The target is an RNase H type-1 domain-containing protein from Microthlaspi erraticum.

Target sequence: MGNRPGKTCNAMSTTDNLRESPRTGDICQVDGAWKETESRAGLGWFYLNMNTQEKLMGTRNLRRGISPLQTELEALIWAMHCMLRHNKLLTRFETDCSDVVKMVSTPEEWPAFAILLDEVDRCKRRFTSFSIAHIPRTKNTKADKLARSARALPTDVYYVNSVSPTWIPELV

Starting minibinder: EEEEEESEEEKEDIEKLKALLRMLLYTESEEKKEKIYEKIHKIIAKHNPNKEFEIQRDGNIVTLKFLINGKQKEIIVKEEEQ

A model of the two together, with the target as the first chain:
Amino acid sequence: MGNRPGKTCNAMSTTDNLRESPRTGDICQVDGAWKETESRAGLGWFYLNMNTQEKLMGTRNLRRGISPLQTELEALIWAMHCMLRHNKLLTRFETDCSDVVKMVSTPEEWPAFAILLDEVDRCKRRFTSFSIAHIPRTKNTKADKLARSARALPTDVYYVNSVSPTWIPELV
Amino acid sequence: EEEEEESEEEKEDIEKLKALLRMLLYTESEEKKEKIYEKIHKIIAKHNPNKEFEIQRDGNIVTLKFLINGKQKEIIVKEEEQ
Repeated sequence: MGNRPGKTCNAMSTTDNLRESPRTGDICQVDGAWKETESRAGLGWFYLNMNTQEKLMGTRNLRRGISPLQTELEALIWAMHCMLRHNKLLTRFETDCSDVVKMVSTPEEWPAFAILLDEVDRCKRRFTSFSIAHIPRTKNTKADKLARSARALPTDVYYVNSVSPTWIPELV
Repeated sequence: EEEEEESEEEKEDIEKLKALLRMLLYTESEEKKEKIYEKIHKIIAKHNPNKEFEIQRDGNIVTLKFLINGKQKEIIVKEEEQ
């Protein structure tokens, strides 16, 4: 009977494999928004503490990178920076991009992204425990809305707040 | 008339924030912007325990909004004309 992957690894070992370990971490969903016809990309993340219901969210735009996959990594890196700055060291990351999960797991197989993946590695060492998991796109709608809204804005934006941005009235 | 009183540290940090926002007006490199944002995060954390803020640039104007003691503060910096 083994422990299930994808959950916060509690140091406590038990013989009851049918009982789910208590969640001790928080969840941060991440998404990038990239469009070839636009000059800006958007980054979004949505954080939820499963125990206290504390919410935090980020949305920003920046100059569009070369590819959608680069933008997904930029979104993860920014979310990791924000979680570290907010002392959310037990955060579990979720993305709807399975390639991001693969790249974080086996970075040596992705030499084109080595600089970005080196930054991911530096950041993850600062978390108490680090995990990233794939989720269906239908479960990542808040991060997606945050990213796409910033990509669409006519102005530069950098937003970190516990309340929804005014330009996304139906986020919550 | 009663005015909200600012500490010496708050006044100094507001001037630092203004300088950082002015740097954002003249910075095009995304890497340099990230370093500026990091410095802004550090200053905001001293005065806003939730570390929440919003920066918006529209042309030659940069606006920073954040909270001190539950009240929203707003700093506006404009690009200087040549």

All structures and outcomes here are a model's predictions, plausible but never checked by measurement.

The binder's E52, on its first strand, lies against target N161 and hydrogen-bonds to S162. Does predicted binding go down after E52R? Yes, it goes down. Arginine hydrogen-bonds to both target residues but loses the bond to the backbone of S162, which may suit glutamate better.

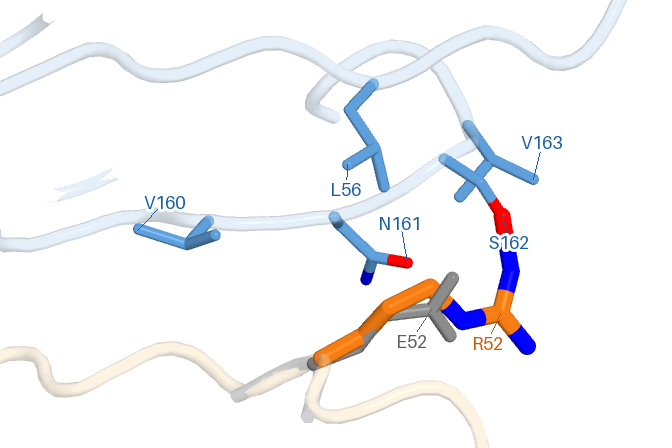
E52R near target N161 and S162, with the old side chain gray, the new one orange and target residues blue. Throughout, dashed lines are the polar contacts of just the one model drawn; a bond that most other predictions lack is treated as absent in the text.

Next along the binder, F53 rests on target Y158 and pairs its backbone with V160. Does E52T+F53D show enhanced predicted affinity over the running best? No, it is greatly diminished. The model cannot place the binder reliably. Putting a charge where a ring met Y158 is a plausible cause, but either edit could be responsible.

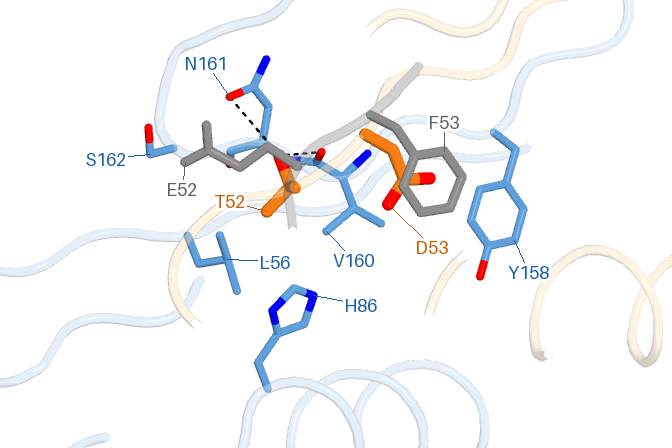
E52T+F53D with target Y158, V160, N161 and S162.

Binder R57, further along the strand, makes a backbone hydrogen bond with target D156. Is predicted binding preserved with R57K? It is preserved and improved, so R57K joins the running best. Lysine keeps the same bond and the positive charge, and the contacts do not explain the gain.

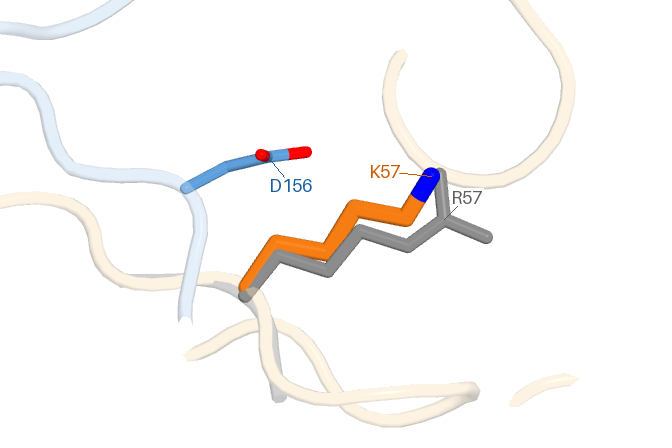
R57K beside target D156.

Binder K57 now holds that backbone bond to target D156. Does modelled binding drop after K57E? Yes, sharply, and no dependable binding arrangement emerges. Arginine and lysine both fit here, so the likely trouble is repulsion between glutamate and the target's aspartate.

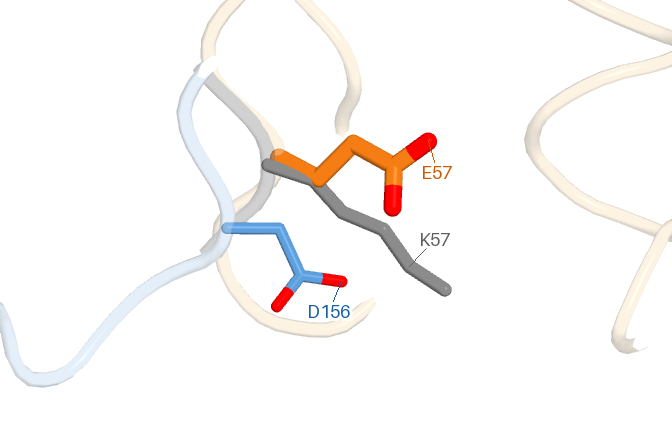
K57E beside target D156.

The binder's loop residue K51 touches target H86 and bonds to it through the backbone, while binder Q56 hydrogen-bonds to target T155. Does K51Y+Q56E enhance computed affinity? No, it diminishes it. E56 keeps the bond to T155, whereas Y51 lies against H86 without the backbone bond. The tyrosine may sit awkwardly, though this round cannot separate the edits.

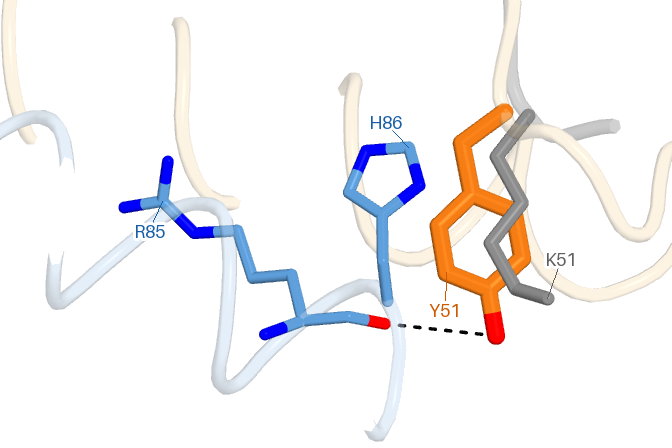
K51Y near target R85 and H86.

Binder F53 still sits against target Y158, its backbone paired with V160. Is predicted binding preserved with F53W? No, it is greatly reduced, and the binder's placement becomes uncertain. Tryptophan is also aromatic, so its extra bulk is the likely problem, perhaps prying the paired strands apart.

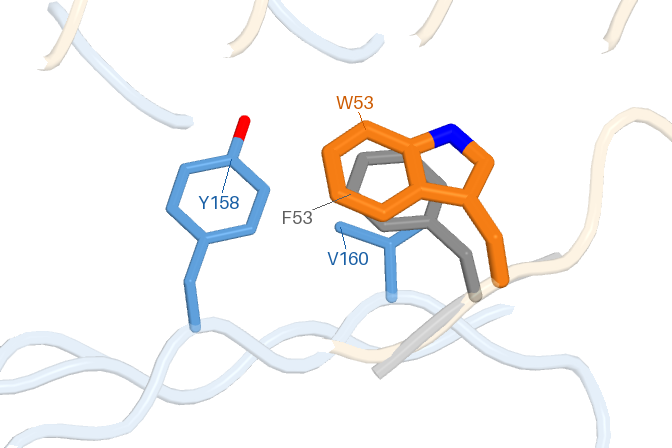
F53W with target Y158 and V160.

Binder K51 retains its contact and backbone bond with target H86. Does expected binding go down after K51G? No, it goes up instead, and K51G is carried forward. Glycine only grazes target H86 and V160. The gain probably comes from backbone freedom, since glycine lets a loop turn in ways other residues resist.

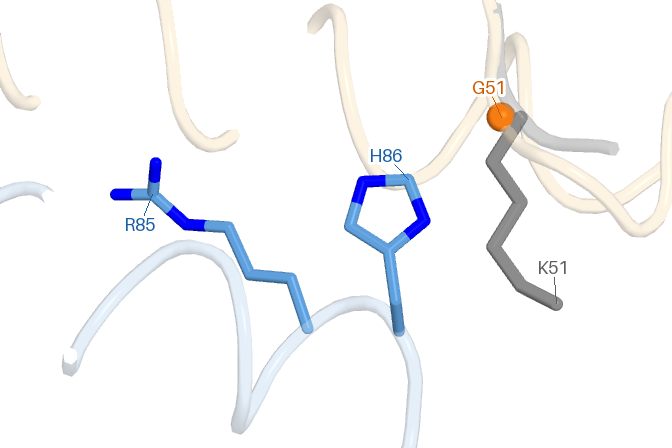
K51G near target R85 and H86.

On the binder's second helix, H41 both nestles against and hydrogen-bonds to target R85 and Y158. Does H41I show enhanced predicted affinity? No, it is comparable, and histidine stays. Isoleucine touches both residues without hydrogen bonds, while binder K33 gains a salt bridge to target D156. Filling this space may matter more than polar bonding.

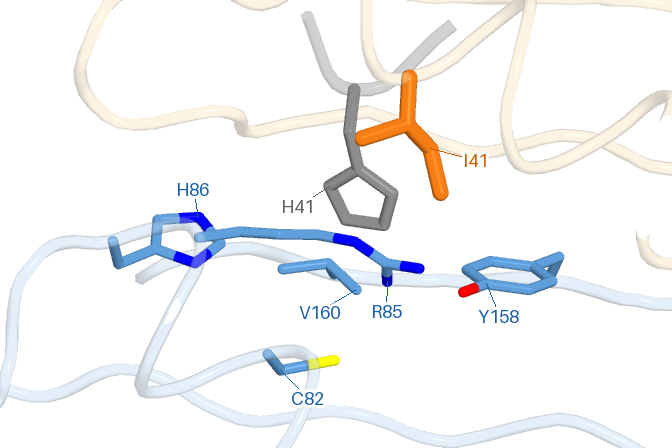
H41I among target C82, R85, H86 and Y158.

Earlier in that helix, binder E30 lies against target L62 and R63 and hydrogen-bonds to the backbone of R63. Is modelled binding preserved with E30W? No, it is reduced. Tryptophan keeps only the L62 contact. A carboxylate can accept a backbone hydrogen bond and an indole cannot, which probably accounts for the loss.

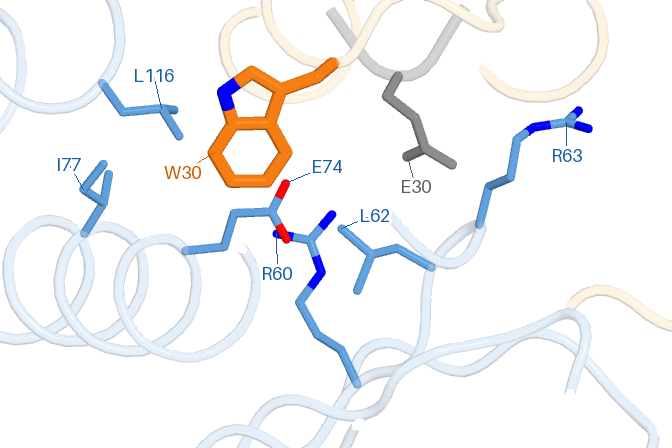
E30W near target R60, L62 and R63.

Binder Y37, midway along the helix, leans on target Y158. Does predicted binding fall after Y37D? Yes, steeply. Aspartate still reaches Y158, but binder N50 and E52 lose hydrogen bonds to target H86 and S162. A short, charged side chain is likely a poor replacement for a broad ring against an aromatic surface.

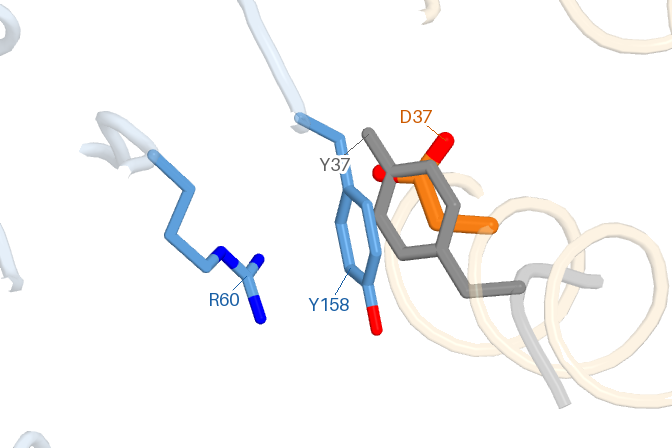
Y37D with target R60 and Y158.

The binder's helical A45 has no lasting target contact, and its strand residue E54 lies against target Y159 and W167. Does A45L+E54M enhance computed affinity? Yes, and both edits enter the running best. L45 reaches target R85 and H86, while M54 adds V157 to Y159 and W167. Both plausibly bury more nonpolar surface, though neither can take the credit alone.

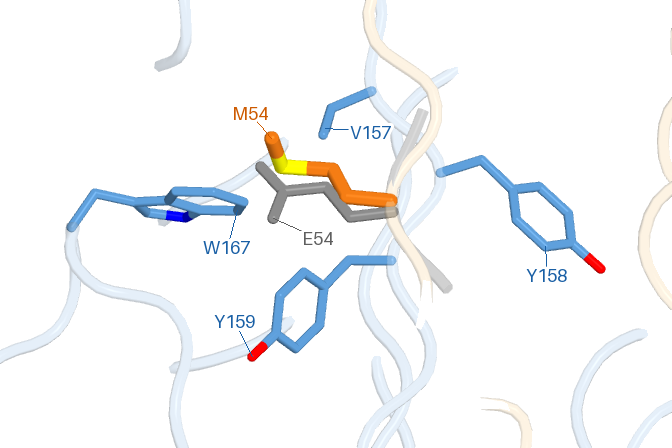
E54M with target V157, Y159 and W167.

The binder's loop residue N50 only brushes target E54, L56, H86 and V160. Is predicted binding preserved with N50K? Yes, essentially, and the edit is not kept. Lysine skims L56 and H86 and forms no salt bridge with target E54, so it seems too peripheral to matter.

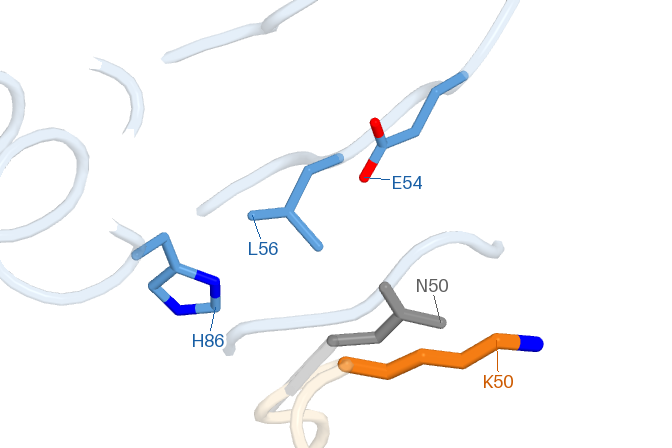
N50K near target E54, L56 and H86.

Binder F53 now rests on both target Y158 and V160. Does modelled binding go down after F53L? No, it stays level, and phenylalanine remains. Leucine gives up the side-chain contact with V160 but keeps Y158 and the backbone pairing. Given the tryptophan result, the position appears to want a hydrophobic group of limited size, aromatic or not.

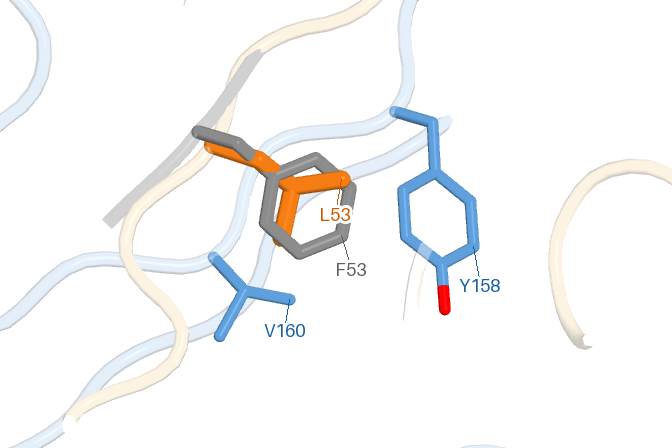
F53L with target Y158 and V160.

Binder E28, in a loop, bonds through its backbone to target R63, and binder I55 touches target Y158 and pairs backbones with it. Does E28R+I55T enhance predicted affinity? No, it is comparable, and neither edit is adopted. Threonine loses the side-chain contact with Y158, but both backbone bonds survive, which may explain the tolerance.

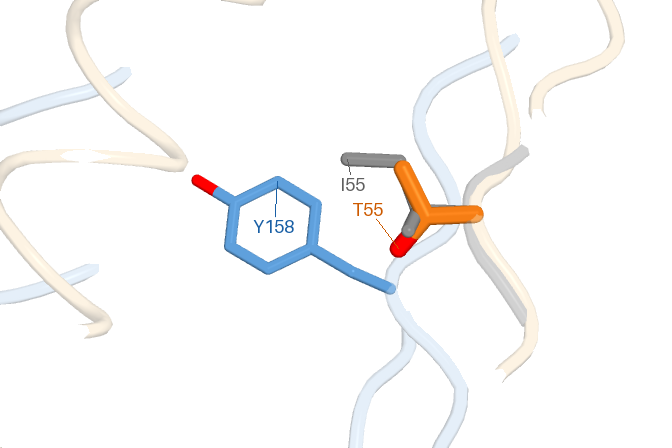
I55T beside target Y158.

Binder G51 makes only glancing contact with target H86 and V160. Is expected binding preserved with G51Y? No, it is greatly reduced, even though tyrosine settles against target L56 and H86. With glycine also ahead of lysine, the loop probably needs flexibility or room more than added contact.

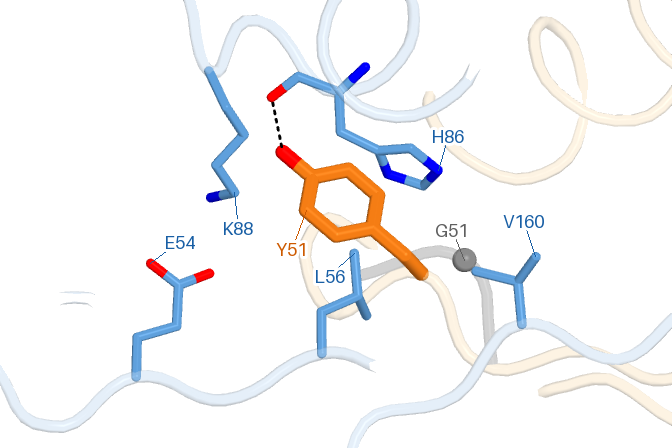
G51Y near target L56, H86 and V160.

Binder N50 still lies at the fringe of target E54, L56, H86 and V160. Does predicted binding go down after N50L? No, it stays level, and asparagine is retained. Leucine makes only faint contact too. Polar, charged and nonpolar residues fare alike here, suggesting that this side chain contributes little.

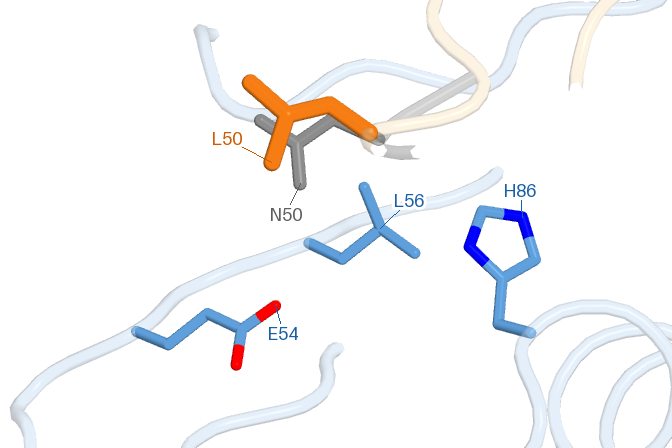
N50L near target E54, L56 and H86.

The binder's helical E34 forms a salt bridge with target R60. Does E34D enhance computed affinity? No, it is comparable, so glutamate stays. The shorter aspartate keeps the bridge, presumably because the long, flexible arginine can meet either acid.

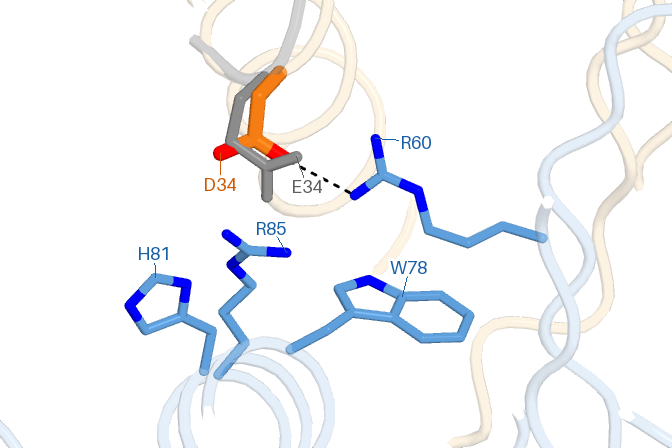
E34D with target R60, W78, H81 and R85.

Binder L45 lies against target R85 and H86. Is predicted binding preserved with L45E? No, it is reduced. Glutamate forms a salt bridge with R85 but gives up leucine's close fit, and binder K33, E38 and H41 lose contacts with target D156, R85 and C82, respectively. An exposed charge pair probably repays less than nonpolar cover here.

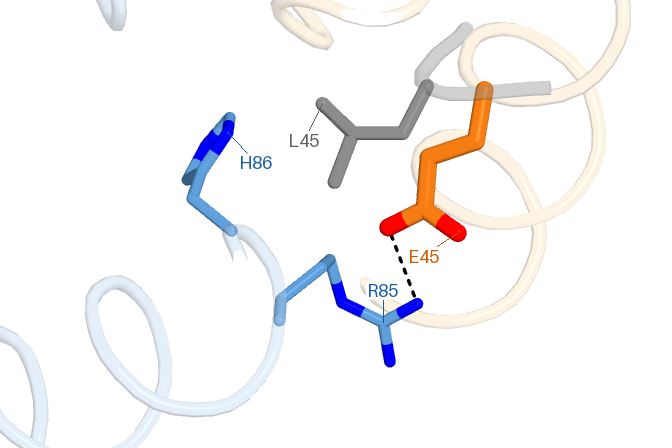
L45E with target R85 and H86.

The best design overall carries A45L+K51G+E54M+R57K. It is predicted to bind far better than the starting design, with a confidently modelled interface.

Final sequence: EEEEEESEEEKEDIEKLKALLRMLLYTESEEKKEKIYEKIHKIILKHNPNGEFMIQKDGNIVTLKFLINGKQKEIIVKEEEQ

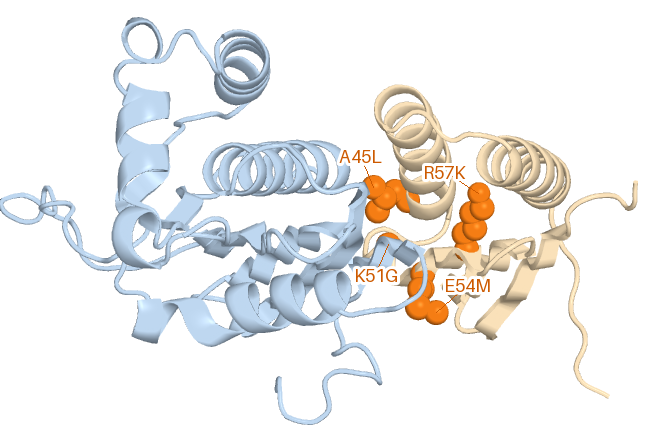
The final complex, with the target pale blue, the binder pale orange and the side chains that differ from the start as orange spheres.

For this target, the predictions favor a binder strand, positions 52 to 58, that pairs its backbone with the target's D156 to V160. On that strand they favor glutamate over arginine at 52, phenylalanine or leucine at 53, and a positive residue at 57, preferably lysine. Methionine at 54 suits the target's V157, Y159 and W167, though its predicted benefit is seen only together with leucine at 45.

On the binder's helix, they favor glutamate at 30 for the backbone of target R63, either acid at 34 for target R60, and tyrosine at 37 against target Y158. Histidine or isoleucine at 41 and leucine at 45 cover the surface around target R85. The connecting loop does best with glycine at 51, while 50 tolerates varied side chains.

The binder residues to avoid are tryptophan at 30 or 53, tyrosine at 51, and acids at 37, 45, 57 and probably 53.